Designing a minibinder against GemA protein

The target is GemA protein, from Bacillota.

Target sequence: MANTVIQGWQKKKIYAIANALGFTDRNDKENDILHMIVHSQTGKLSIRELTSYEANMIIAYLEKQQNHSIHDVMSQGQKKKCWQLMYELQSLDAVPNPAPVGMRLAGIIERQFNVKSTPHRVFNHLSKEDGNRLIEILKNYIHSAERKYMN

Starting binder sequence: SVSLTDSFEAVLDEFLRILDEYEASGDREALMAALRRLLEALSGDEGLRDYVERARAAVEGMVSDAVVPKQLDKVILALYDVAGIIYRRRRAQ

All structures and outcomes here come from computation, and none has been measured in an experiment.

1. Q: How does tryptophan in place of the binder's Tyr80, on helix 4, affect recognition of the target? A: Predicted recognition suffers, so the starting design remains the incumbent, the best so far. Tyr80 rests against the target's Trp83 and hydrogen-bonds through its backbone to the target's Tyr87. The candidate cannot be placed reliably, perhaps because tryptophan is too bulky here.

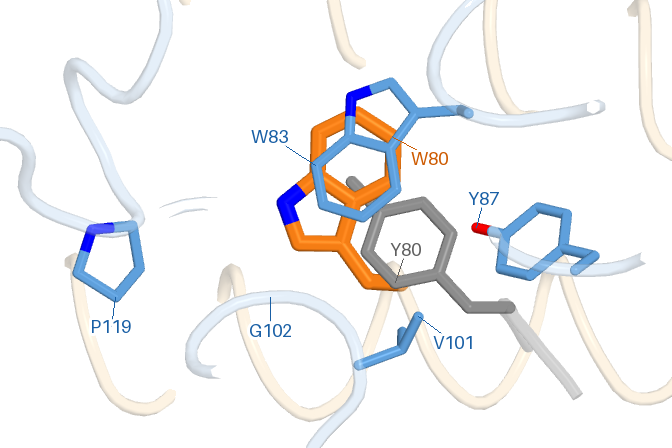
Tryptophan (orange) in place of binder Tyr80 (gray), with target residues in blue, including Trp83 and Tyr87. The close-ups each come from a single predicted structure, whose polar contacts are dashed; the text counts only contacts that most of the models share.

2. Q: How does isoleucine in place of the binder's Asp81, also on helix 4, look for binding? A: Very poor; predicted binding deteriorates sharply. Asp81 hydrogen-bonds to the backbone of the target's Val101. A hydrocarbon side chain cannot make that bond, which may be why no dependable binding arrangement emerges.

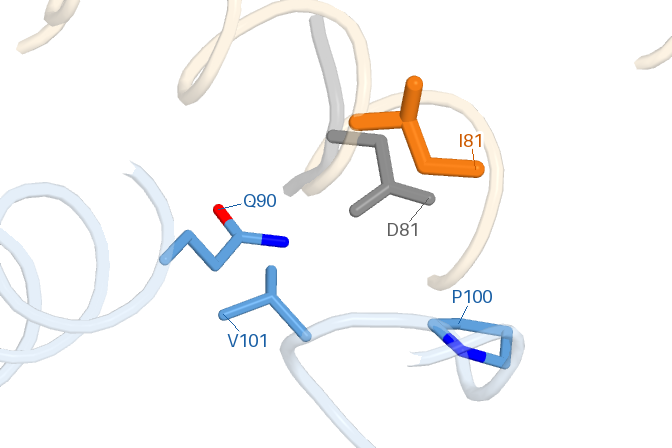
Isoleucine in place of binder Asp81, overlaid on the earlier pose, with target Gln90, Pro100 and Val101.

3. Q: Does leucine in place of the binder's Ala83 compromise binding relative to the incumbent? A: Yes, it is predicted to. This helix 4 alanine sits against the target's Tyr87, whereas the candidate's position on the target is uncertain. A space that suits a methyl group may be too tight for leucine.

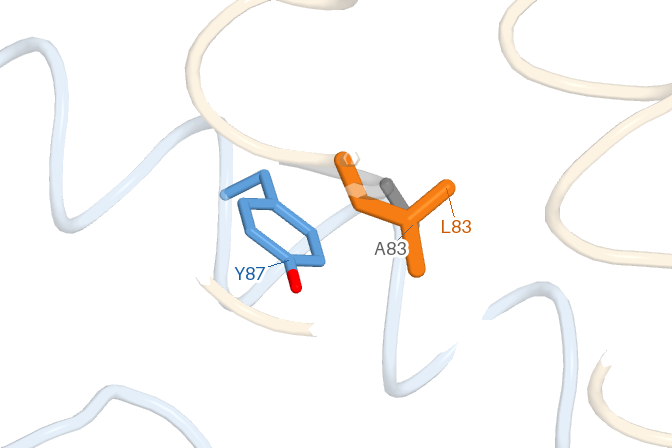
Leucine in place of binder Ala83, with target Tyr87.

4. Q: What would you expect threonine in place of the binder's Tyr87, together with tyrosine in place of its Arg91, to do to binding strength? A: Probably weaken it greatly, according to the prediction. On helix 4, the binder's Tyr87 lies against the target's Gln84 and Tyr87 and hydrogen-bonds to its Glu88, with which binder Arg91 forms a salt bridge. The candidate has no trustworthy modelled fit. Losing the ring at 87, the charge at 91 or both could be responsible.

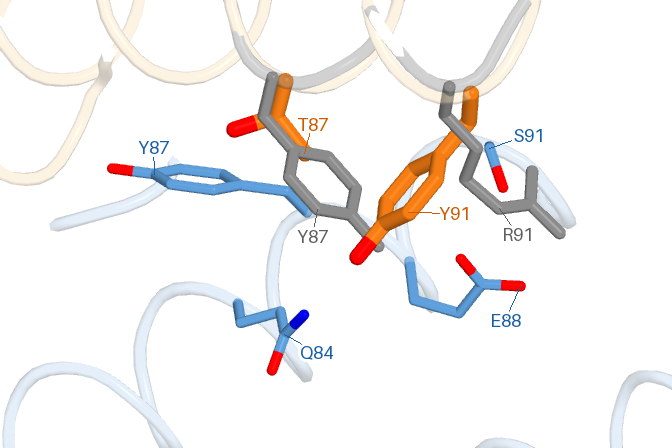
Threonine and tyrosine in place of binder Tyr87 and Arg91, overlaid on the earlier pose, with target Gln84, Tyr87 and Glu88.

5. Q: What does histidine in place of the binder's Ala83 do to the interaction? A: It loosens the predicted interaction severely. Alanine's contact with the target's Tyr87 gives way to an uncertain placement. Both leucine and a polar ring fare worse than alanine, suggesting that size is the difficulty.

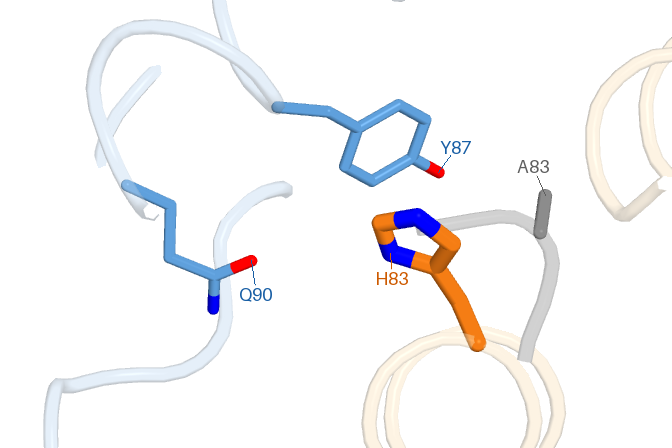
Histidine in place of binder Ala83, with target Tyr87 and Gln90.

6. Q: Could you help me understand how lysine in place of the binder's Asp81 affects recognition? A: Predicted recognition suffers badly, and the complex is poorly defined. Lysine is long and positively charged, and its side chain cannot accept a hydrogen bond, as aspartate presumably does from the backbone of the target's Val101.

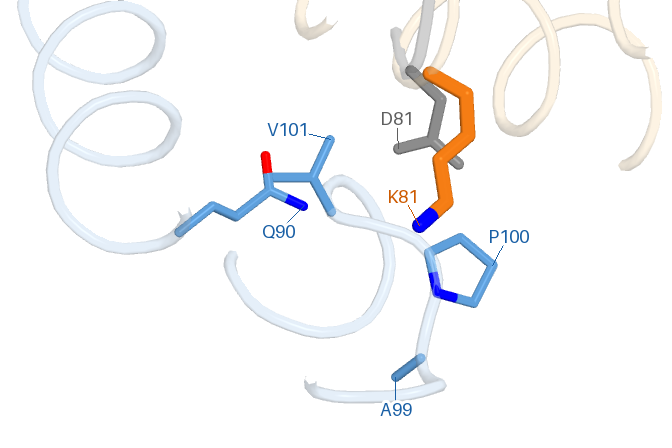
Lysine in place of binder Asp81, overlaid on the earlier pose, with target Gln90, Pro100 and Val101.

7. Q: How does tryptophan in place of the binder's Phe8, on helix 1, look for binding? A: Very promising: predicted binding improves greatly, and this candidate becomes the incumbent. Tryptophan keeps phenylalanine's contacts with the target's Gln84 and Tyr87 and also reaches its Lys80. Elsewhere, binder Asp81 settles against target Val101. The broader ring may help by covering more surface, at least in this version of the binder.

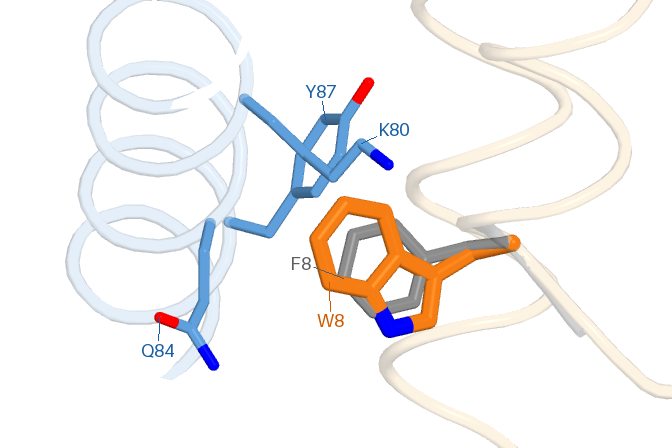
Tryptophan in place of binder Phe8, with the old binder overlaid on the new pose beside target Lys80, Gln84 and Tyr87.

8. Q: Does serine in place of the binder's Asp81 compromise binding relative to the incumbent? A: Yes, predicted binding is much worse. Aspartate both touches and hydrogen-bonds to the target's Val101, while serine makes no lasting contact. The binder shifts: its Tyr80 meets target Gly102, and its Trp8 leaves target Lys80. Polarity alone seems insufficient, so aspartate's reach or charge probably matters.

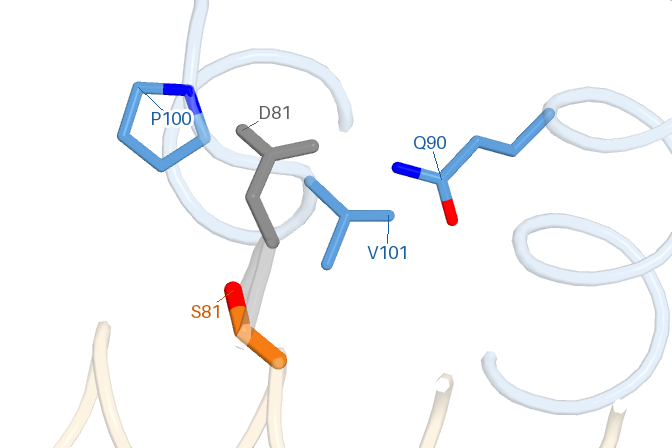
Serine in place of binder Asp81, with target Gln90, Pro100 and Val101.

9. Q: What, if anything, should leucine in place of the binder's Trp8 do to binding strength? A: It is expected to weaken it greatly. Tryptophan spans the target's Lys80, Gln84 and Tyr87, but with leucine no convincing arrangement appears. This patch seems to prefer a flat aromatic face to a branched hydrocarbon.

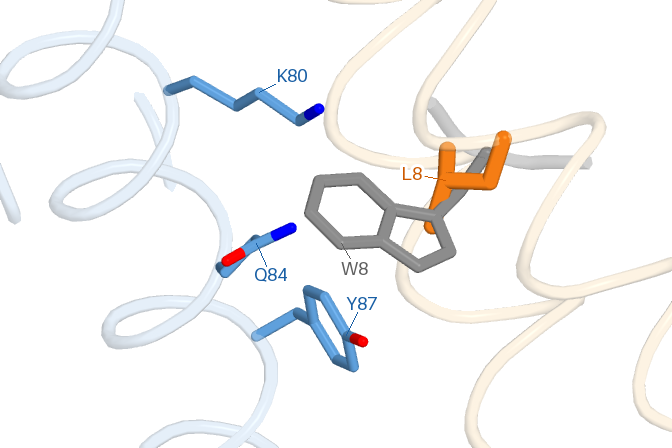
Leucine in place of binder Trp8, with target Lys80, Gln84 and Tyr87.

10. Q: Can you say what serine in place of the binder's Tyr87 does to the interaction? A: It loosens the modelled interaction drastically. The incumbent's tyrosine lies along the target's Gln84, Tyr87 and Glu88, hydrogen-bonding to the last. Serine retains a hydroxyl but is probably too short to supply these contacts, and the candidate's placement is unresolved.

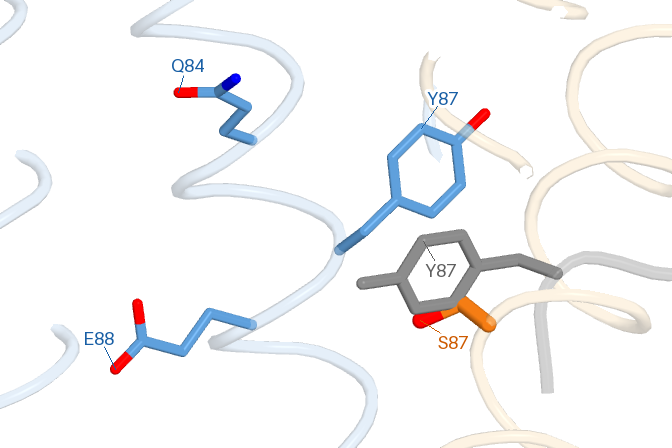
Serine in place of binder Tyr87, with target Gln84, Tyr87 and Glu88.

11. Q: How is recognition affected by histidine in place of Asp73 and valine in place of Leu77, both on the binder's helix 4? A: Predicted recognition suffers heavily. In the incumbent, Asp73 only grazes the target's loop residues Pro119 and His120, while Leu77 nestles among the target's Pro100, Gly102, Met103 and Pro119. The candidate cannot be positioned with confidence. The shorter valine may underfill that patch, but the effects of the two replacements cannot be separated.

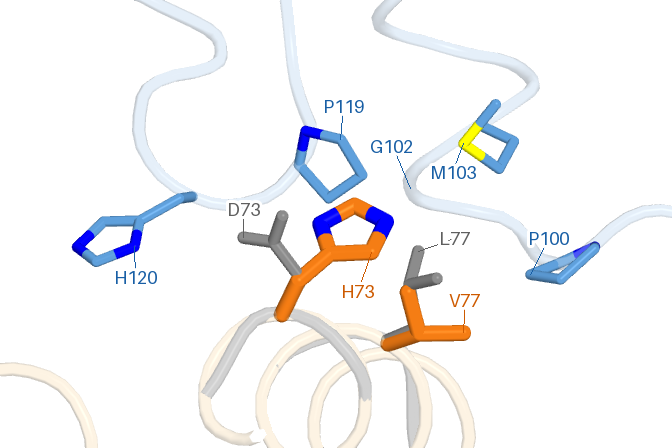
Histidine and valine in place of binder Asp73 and Leu77, overlaid on the earlier pose, with target Pro100, Met103, Pro119 and His120.

12. Q: How does threonine in place of the binder's Tyr80 look for binding? A: Promising: predicted binding improves, and Thr80 joins Trp8 in the incumbent. Threonine preserves the contact with target Trp83 and the backbone hydrogen bond to target Tyr87. The binder shifts, losing the packing of Trp8 on target Lys80 and of Asp81 on target Val101, along with its own Tyr87's hydrogen bond to target Glu88. These contacts do not explain the gain, though a smaller residue may fit more easily, consistent with tryptophan's result here.

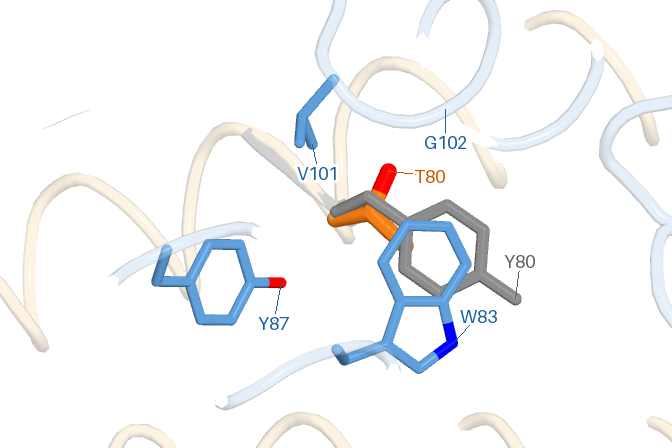
Threonine in place of binder Tyr80, with the old binder overlaid on the new pose beside target Trp83 and Tyr87.

13. Q: Do glutamate in place of Leu16, on the binder's helix 1, and alanine in place of Ile76, on its helix 4, compromise binding? A: No, they are a predicted improvement, and both are carried forward. Leucine only brushes the target's Gln76, Lys79 and Lys80, whereas glutamate hydrogen-bonds to Gln76 and forms salt bridges with target Lys79 and Arg121. Alanine keeps isoleucine's contacts with target Pro119 and His120. The binder's Trp8, Phe15 and Leu19 also gain contact with target Lys80, His120 and Arg121, respectively. Charge pairing is a plausible cause, but neither replacement is tested alone.

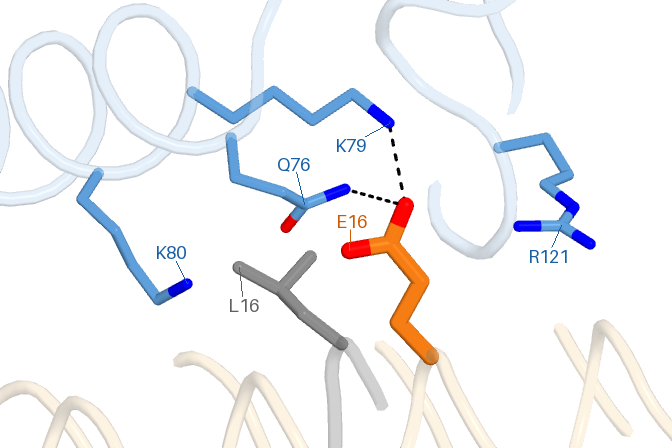
Glutamate in place of binder Leu16, with target Gln76, Lys79, Lys80 and Arg121.

14. Q: What would you expect phenylalanine in place of the binder's Trp8 to do to binding strength? A: Probably nothing; the prediction is about the same, and the incumbent keeps Trp8. Phenylalanine loses the target's Lys80 but still meets its Gln84 and Tyr87. Tryptophan's large earlier advantage thus appears to depend on the rest of the binder.

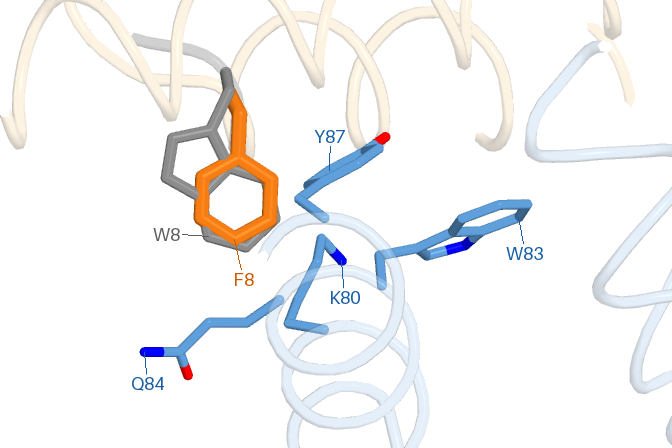
Phenylalanine in place of binder Trp8, with target Lys80, Trp83, Gln84 and Tyr87.

15. Q: What does aspartate in place of the binder's Phe15, on helix 1, do to the interaction? A: Nothing notable; the predicted interaction holds, and the incumbent stays. Phenylalanine leans on the target's His120, while aspartate finds no consistent partner, suggesting that this contact contributes little.

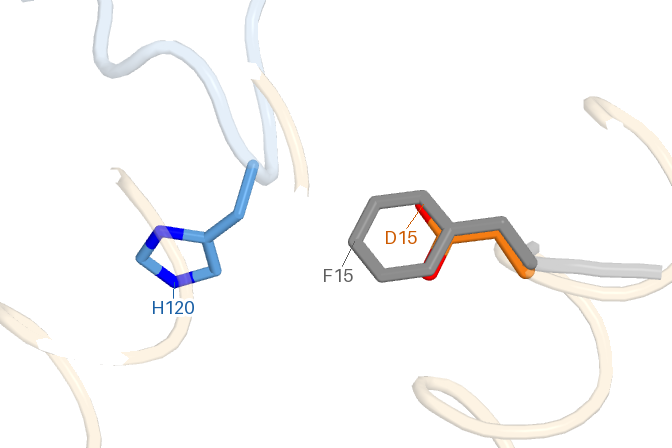
Aspartate in place of binder Phe15, with target His120.

The best design overall is candidate 13, which differs from the start by Trp8, Glu16, Ala76 and Thr80 and is predicted to bind far better.

Final binder sequence: SVSLTDSWEAVLDEFERILDEYEASGDREALMAALRRLLEALSGDEGLRDYVERARAAVEGMVSDAVVPKQLDKVALALTDVAGIIYRRRRAQ

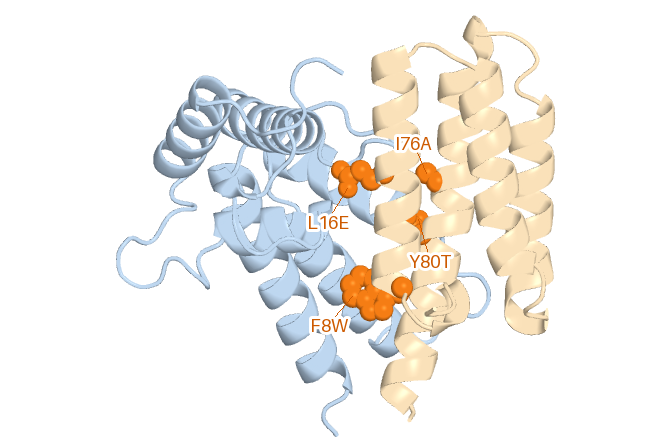
The final complex, with the target pale blue, the binder pale orange and side chains that differ from the start as orange spheres.

Against GemA, the predictions favor an interface carried by the binder's helices 1 and 4. On helix 1, they favor an aromatic residue at position 8 against target Gln84 and Tyr87, with tryptophan and phenylalanine about equal in the final setting. The best design also sets Leu12 against target Trp83, and the acidic Asp13, Glu16, Asp20 and Glu23 opposite the target's basic patch of Lys79, Lys80 and Arg121. Binder position 15 appears more forgiving.

On helix 4, the predictions favor compact threonine at 80, aspartate at 81 for the backbone of target Val101, small alanine at 83, and tyrosine at 87 reaching target Glu88. The binder's Asp73, Ala76, Leu77 and Arg91 belong to the favored design too, although they are tested only in paired replacements. The changes predicted to be worth avoiding are added bulk at 80 or 83, loss of the carboxylate at 81, and loss of the aromatic ring at 8 or 87.